The surface this nanobody covers on its target, a plasmid stabilization system protein from Pseudomonadota, spans one face of a helix, the loop that follows it and the neighbouring strands. Hydrophobic side chains lie there among polar and charged ones.

Target sequence: MVLAPRALADLKRLTDFLLQADAPATAAETLPILQSGFAVLREHPLIGRKVEHDLRELVISRGRTGCVALYDYDAGRDVVVVLAVRHRREGG

Starting binder sequence: DVQLVESGGGLVQPGGSLRLSCAASGRTSSIYLMGWFRQAPGKEREFIGAILGSDGTTYYALSEKGRFTISRDNSKNTLYLQMNSLRPEDTAVYYCAAHLKGSRSRGLDMGYWGQGTLVTVSS

Co-folded model of the target and the binder:
């Protein structure tokens, strides 16, 4: 499993957003929750919904908050590359 | 080993709702990941979503903006799929599946599967 530079930057932005929203407990749990999702993708790389250019998305939720991971799976090399992470849109 | 039994499938009109249940028995404390798949006629099996055994984090592949919700009753090891605003395109056999800790399950093969329950959405 590999995280692209944009995905690493996205993790920081998501965590900072939660701290600014005065949700420090949620911010502290964000990386562990995402790491669990990445571990699931390592075991089950095909569960994400196909999107453009054969990329895939997985929605990761806990409680009323969540994220979407955009990733690529290279079946020939058996490698998952996480390209981006974003907030799941809340209420639109 | 674990045994999975789905229930709750049936015929429902478009716009309706249906709740599927999956009862797990056997080595249920060893479940790493438990989830729902579906397969419509002539289509490949599609992952709907799953719940992590350890902390209850959920994962979804659905494009349908929360029409489907996965939940779990920890005391009975029962997984639920709540389906709202059903459409004819949701017609499929719905499967419960589990990946046990330490097994070599990968991709769309969870390792342990129920028999499936048919959901038909038709006017």

Every structure and effect on binding described here is computed, not measured. Residues are numbered sequentially along each chain, without an antibody numbering scheme. Each round makes one or more swaps in the running best, which at first is the starting binder.

## Round 1: positions 52, 59 and 109

If the binder is given Leu52 to Phe, Tyr59 to Gln and Asp109 to Asn, it is predicted to bind the target far worse. Tyr59, in CDR2, rests against the target's Gly37, Val40, Leu58 and Ile60, while the other two residues only graze the surface. Losing that ring is a plausible cause, but the variant has no reliable modelled position to check this against.

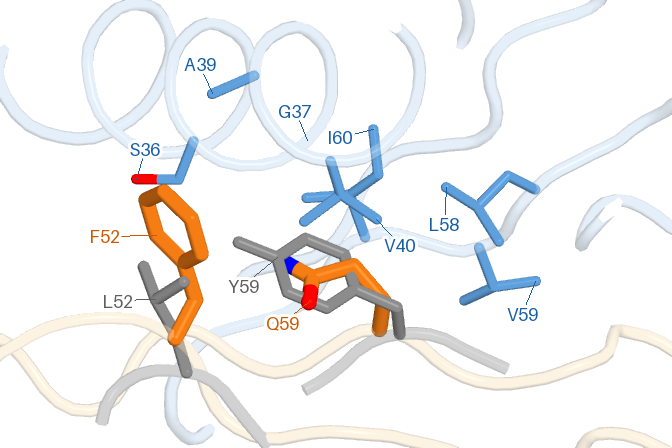
Tyr59 to Gln and Leu52 to Phe, with old side chains gray, new ones orange and target residues, including Ser36, Val40 and Ile60, blue. Each close-up shows one of several predicted models, with close polar atoms joined by dashes; only those that persist from model to model count as bonds in the text.

## Round 2: positions 57, 58 and 108

The variant with Thr57 to Gln, Thr58 to Ser and Leu108 to Ile is predicted to associate far less readily than the running best. Before the swaps, Thr58 hydrogen-bonds to the backbone of target Ser61, and Leu108 lies against target Leu46 and Ile47. Both replacements look conservative, yet the variant cannot be placed with confidence, and no single swap can be blamed.

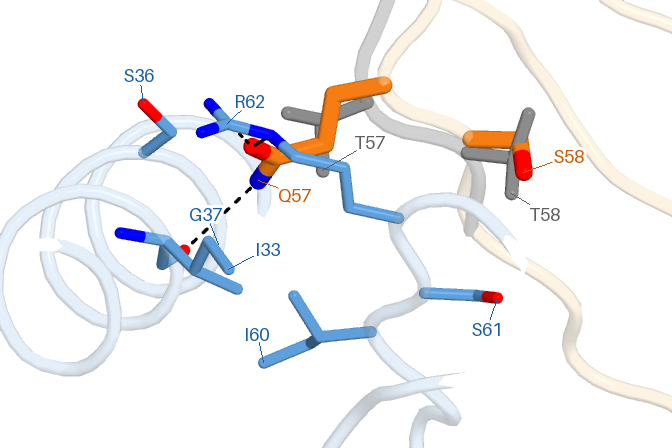
Thr57 to Gln and Thr58 to Ser beside target Ile60, Ser61 and Arg62.

## Round 3: positions 52, 58 and 106

Together, Leu52 to Ile, Thr58 to His and Arg106 to Pro are expected to be very detrimental to binding. Arg106, in CDR3, forms a salt bridge with target Asp78 and a hydrogen bond to the backbone of target Arg42. Proline can supply neither and may also bend the loop, though the new complex is too uncertain to show this.

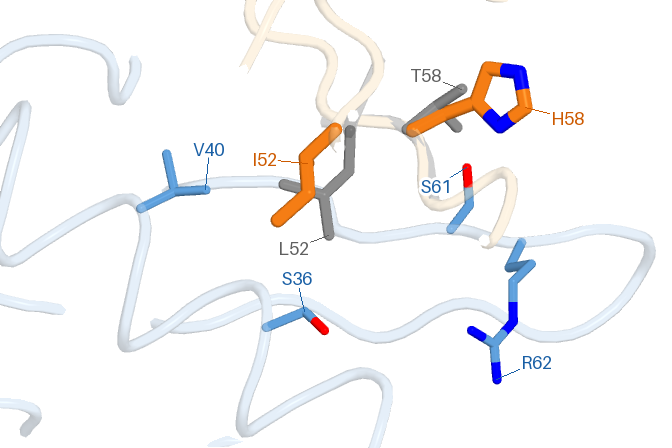
Thr58 to His and Leu52 to Ile near target Ser36, Val40 and Ser61.

## Round 4: positions 33, 52 and 108

Here's what Leu33 to Trp, Leu52 to Phe and Leu108 to Lys do to this binder: they sharply lower its predicted affinity. Leu33, in CDR1, sits on target Val40, and Leu108 on target Leu46 and Ile47. Bulk at one hydrophobic contact and charge at the other may both fit poorly, but no dependable bound arrangement emerges.

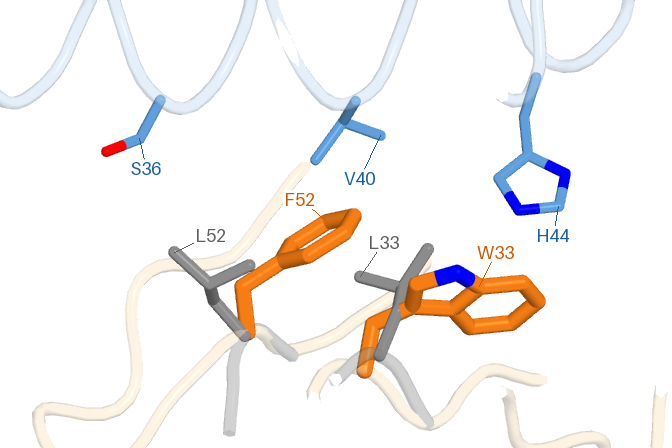
Leu52 to Phe and Leu33 to Trp, laid onto the earlier design's pose, near target Ser36, Val40 and His44.

## Round 5: positions 33, 55 and 58

Given Leu33 to Gln, Asp55 to Gln and Thr58 to Ser, the binder is predicted to bind much more weakly. The swaps put a polar group where leucine meets target Val40 and remove the charge with which Asp55 pairs with target Arg62. Either could matter, and the variant's placement is again unresolved.

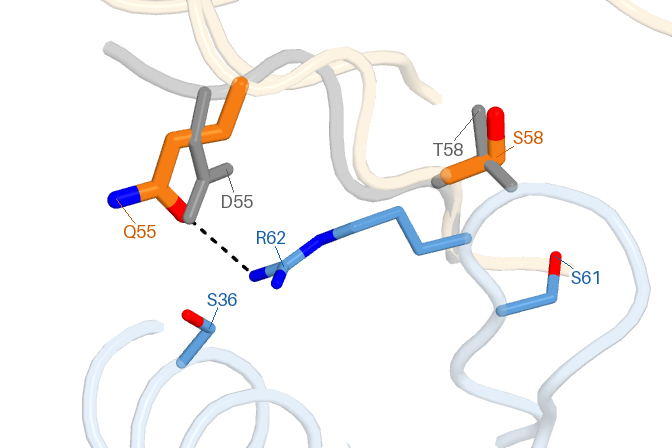
Thr58 to Ser and Asp55 to Gln near target Ser61 and Arg62.

## Round 6: positions 33, 55 and 58 again

With Leu33 to Arg, Asp55 to Gly and Thr58 to Ser, the binder is expected to associate far less readily than the running best. Arginine is an unlikely partner for target Val40, and glycine cannot form a salt bridge with target Arg62. With no trustworthy structure for the variant, these remain chemical inferences. The starting binder is still the running best.

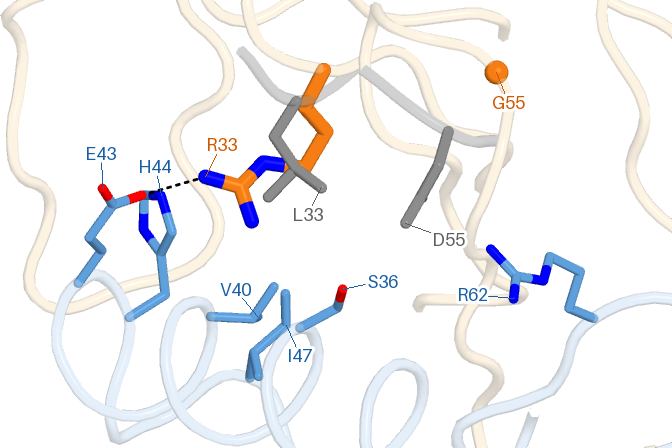
Leu33 to Arg and Asp55 to Gly with target Val40, Glu43, His44 and Arg62.

## Round 7: position 110

Met110 to Phe is predicted to be beneficial for binding, relative to the running best. The methionine, in CDR3, only brushes target His44, whereas phenylalanine settles against it. A flat, rigid ring probably offers the histidine a better surface than a flexible chain does. This swap is carried forward.

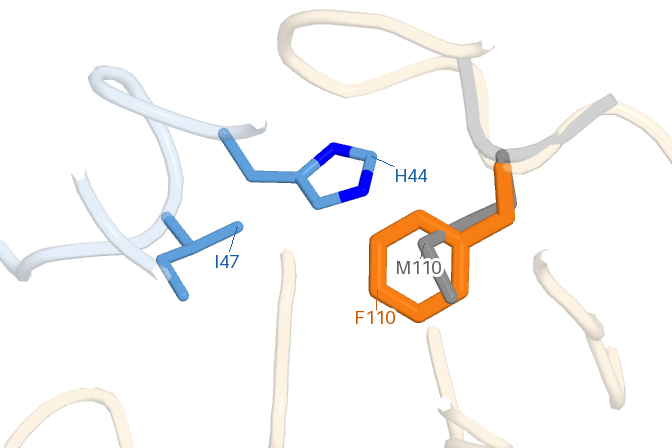
Met110 to Phe beside target His44 and Ile47.

## Round 8: position 33

Here's what Leu33 to Tyr does: it greatly lowers predicted affinity. The tyrosine touches and hydrogen-bonds to target His44, and binder Tyr59 gains a bond to target Ser36. However, the leucine's contact with target Val40 disappears, as does the packing of binder His99 against target Glu43. The new bonds apparently do not repay the lost fit, so leucine stays.

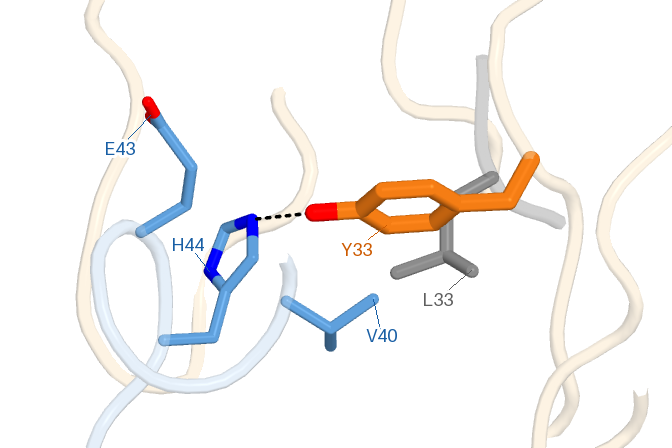
Leu33 to Tyr among target Val40, Glu43 and His44.

## Round 9: positions 57, 105 and 107

If the binder is given Thr57 to Ile, Ser105 to Tyr and Gly107 to Lys, it is predicted to bind better. Ile57 turns a glancing contact into packing against target Ile33 and Arg62. Lys107 keeps the glycine's backbone hydrogen bonds to target Glu43 and His44, and lays its long side chain along target Pro45, Leu46 and Tyr73. Tyr105, like the serine, hardly meets the target. The added packing probably helps, although no swap is tested alone. All three are carried forward.

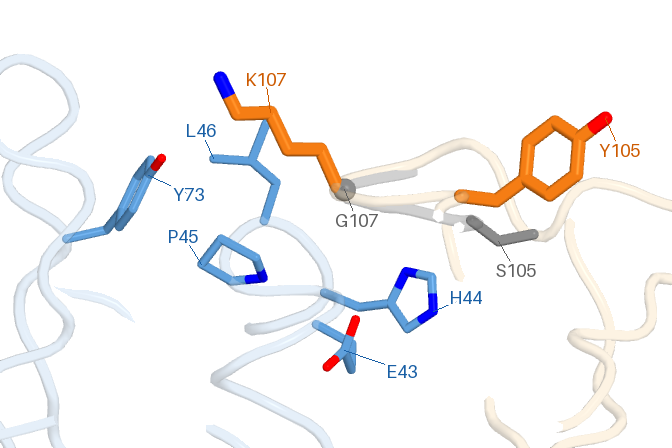
Gly107 to Lys and Ser105 to Tyr near target Glu43, His44, Pro45, Leu46 and Tyr73.

## Round 10: positions 59, 99 and 107

The variant with Tyr59 to Phe, His99 to Asn and Lys107 to Asn is predicted to associate much less readily than the running best. Phe59 preserves the ring's packing but loses the hydrogen bond to target Ser36. Asn99 still bonds to target His44 but no longer presses against it or Glu43, and Asn107 falls short of target Tyr73. Binder Leu33 also leaves target Val40, and binder Asp55 loses its salt bridge. These losses may add up, and the variant is dropped.

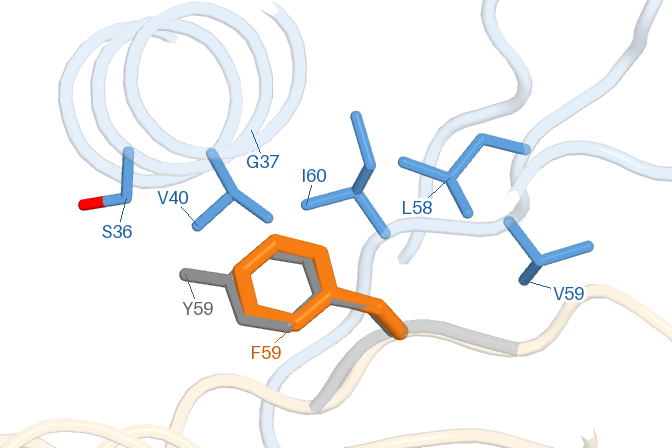
Tyr59 to Phe with target Ser36, Gly37, Val40, Leu58 and Ile60.

## Round 11: position 56

Gly56 to Glu is expected to be neutral for binding. Either residue at this CDR2 position only skims target Ser61 and Arg62, and the glutamate forms no salt bridge with the arginine. Binder Thr58 loses a hydrogen bond to target Ser61 at no apparent cost. The running best keeps its glycine.

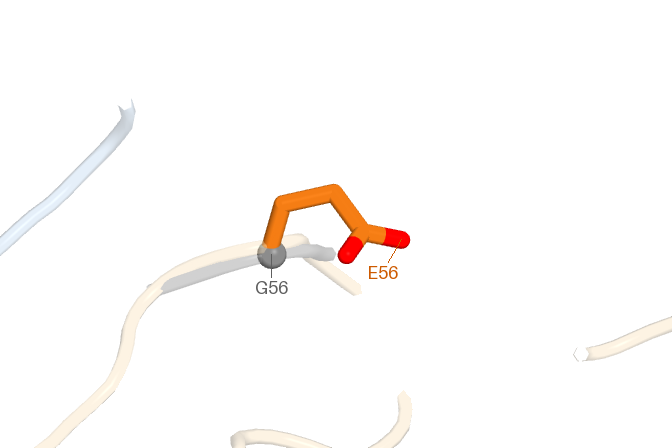
Gly56 to Glu, with no target residue close enough to be drawn.

## Round 12: position 108

Here's what Leu108 to Trp does to the binder: it lowers modelled affinity. Leucine nestles against target Leu46 and Ile47, but tryptophan makes only faint contact with Leu46. Nearby, binder Arg106 loses its bond to the backbone of target Arg42. This hydrophobic patch seems to select for shape too, and the swap is not kept.

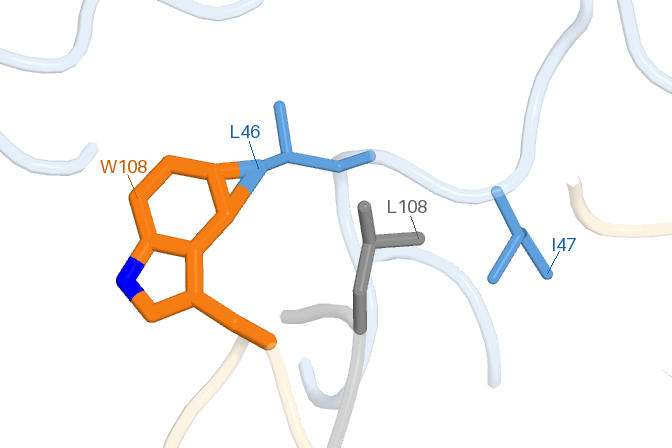
Leu108 to Trp beside target Leu46 and Ile47.

## Round 13: position 108 again

Given Leu108 to Lys, the binder is expected to bind worse. Lysine holds on to target Leu46 but gives up Ile47. Binder Lys107 gains a salt bridge with target Asp78 while losing its backbone bond to target His44, and binder Arg106 again lets go of target Arg42. Both single swaps at 108 thus suggest that leucine helps seat this stretch of CDR3, and it stays.

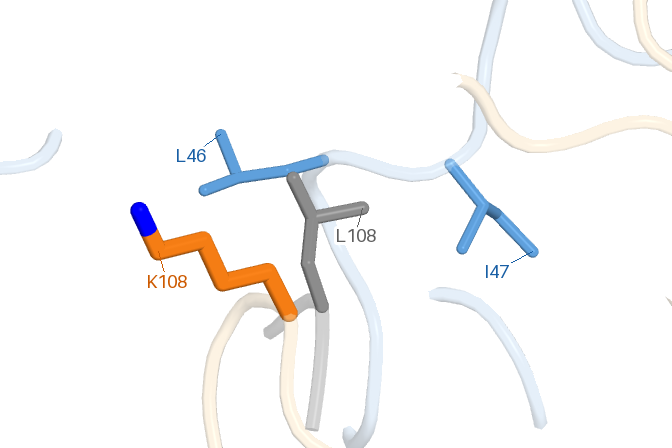
Leu108 to Lys beside target Leu46 and Ile47.

## Round 14: position 104

The Arg104 to Glu variant is predicted to associate more readily than the running best. Neither residue makes steady contact with the target, so direct contacts do not explain the gain. Elsewhere, new hydrogen bonds join binder Tyr32 to target Glu43, the backbone of binder Asp55 to target Arg62, and binder Tyr59 to the backbone of target Gly37. The binder loses the Asp55 salt bridge, the contact of Ile57 with target Ile33, and a bond from Thr58 to target Ser61. The charge reversal may act indirectly, by shifting how the loops sit. It is carried forward.

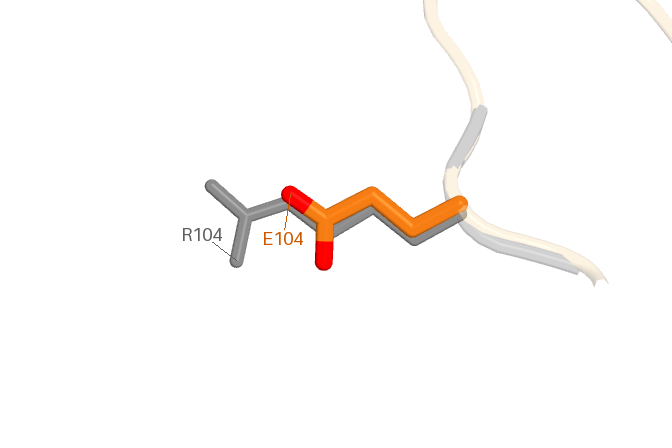
Arg104 to Glu, with no target residue near enough to be drawn.

## Round 15: position 32

Tyr32 to Phe is predicted to be highly detrimental to binding, relative to the running best. The swap removes only a hydroxyl, but with it go the hydrogen bond to target Glu43 and all steady contact from this CDR1 residue. Binder Thr58 regains a bond to target Ser61, apparently without compensating. The hydroxyl therefore seems important, and tyrosine is retained.

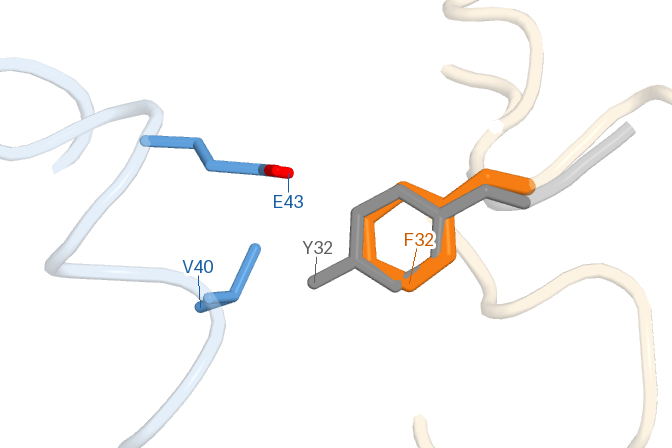
Tyr32 to Phe near target Val40 and Glu43.

## Round 16: position 59

Here's what Tyr59 to His does: it lowers predicted affinity steeply. Histidine still meets target Val40, Leu58 and Ile60, but its hydrogen bond and some packing move from target Gly37 to Ser36. Binder Tyr32 also loses its bond to target Glu43. The smaller ring may seat the binder differently against the helix, and the swap is discarded.

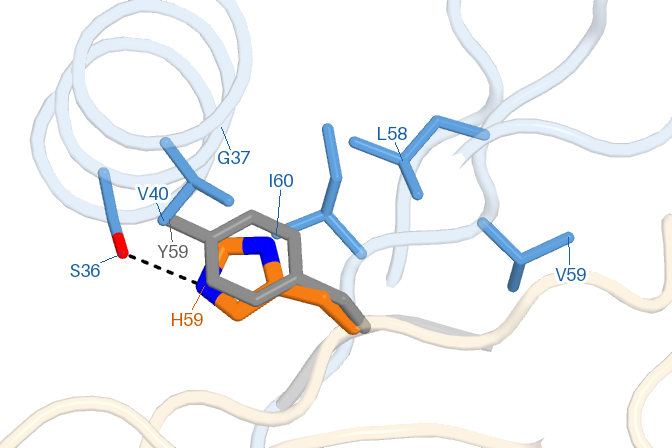
Tyr59 to His among target Ser36, Gly37, Val40, Leu58 and Ile60.

## Round 17: positions 58, 59 and 107

If the binder is given Thr58 to Asp, Tyr59 to Ile and Lys107 to Val, it is expected to bind far worse. Asp58 keeps the backbone pairing with target Ser61 but loses the threonine's side-chain bond. Ile59 reaches only target Val40 and Leu58, and Val107 touches only target Leu46, without the lysine's backbone bonds. The link from binder Tyr32 to target Glu43 also breaks. With losses in all three CDRs, the cost may well be shared, and none of these swaps is kept.

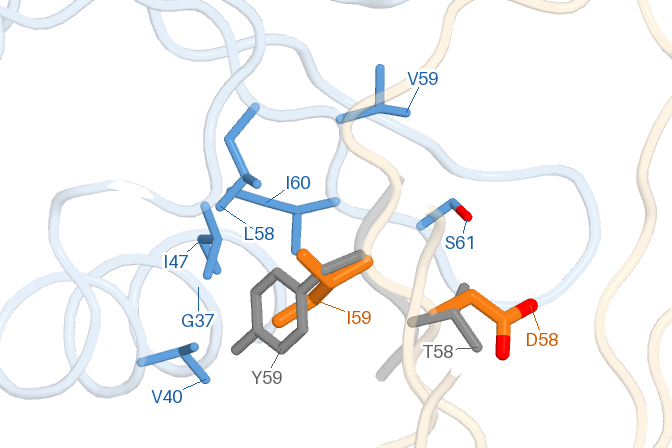
Tyr59 to Ile and Thr58 to Asp with target Gly37, Val40, Leu58, Ile60 and Ser61.

## What the target wants

The best design overall comes from round 14 and carries Thr57 to Ile, Arg104 to Glu, Ser105 to Tyr, Gly107 to Lys and Met110 to Phe. It is predicted to bind far better than the starting binder, with a confidently modelled interface.

Final binder sequence: DVQLVESGGGLVQPGGSLRLSCAASGRTSSIYLMGWFRQAPGKEREFIGAILGSDGITYYALSEKGRFTISRDNSKNTLYLQMNSLRPEDTAVYYCAAHLKGSEYRKLDFGYWGQGTLVTVSS

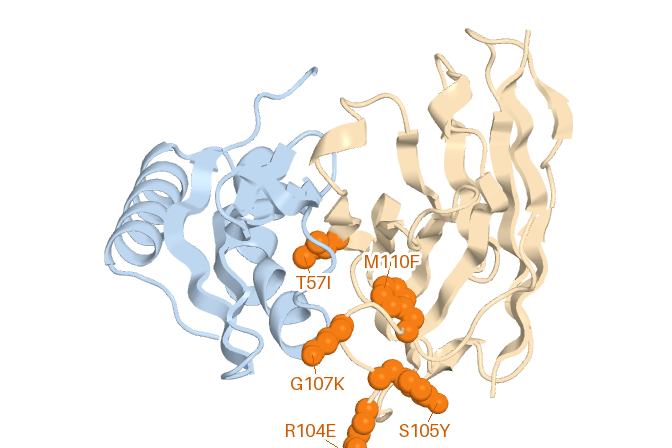
The whole final complex, with the target pale blue, the binder pale orange and side chains that differ from the start as orange spheres.

Where the target's helix meets its strand, the predictions favor tyrosine at binder position 59, covering target Gly37, Val40, Leu58 and Ile60 and bonding to the helix backbone. Binder Thr58 and Tyr60 pair their backbones with target Ser61 and Val59. Along the helix, the predictions favor leucine at binder position 33 against target Val40, and tyrosine at 32, whose hydroxyl reaches target Glu43.

Around the target's loop, they favor phenylalanine at binder position 110 against target His44, which binder His99 also engages, and leucine at 108 against target Leu46 and Ile47. Binder Arg106 adds a salt bridge to target Asp78. The binder's Lys107 and Ile57, the latter ending up against target Pro32, extend the packing, but they are supported only as a group with Tyr105. Glutamate is favored over arginine at binder position 104, despite making no steady contact.

The predictions argue against removing the hydroxyl of binder Tyr32, or placing tyrosine at 33, histidine at 59, or tryptophan or lysine at 108. Every other replacement tried at 33, 59 and 108 also fares poorly, though these are tested only in combination. On this surface, a new polar contact is not expected to rescue a swap that gives up well-fitted hydrophobic packing.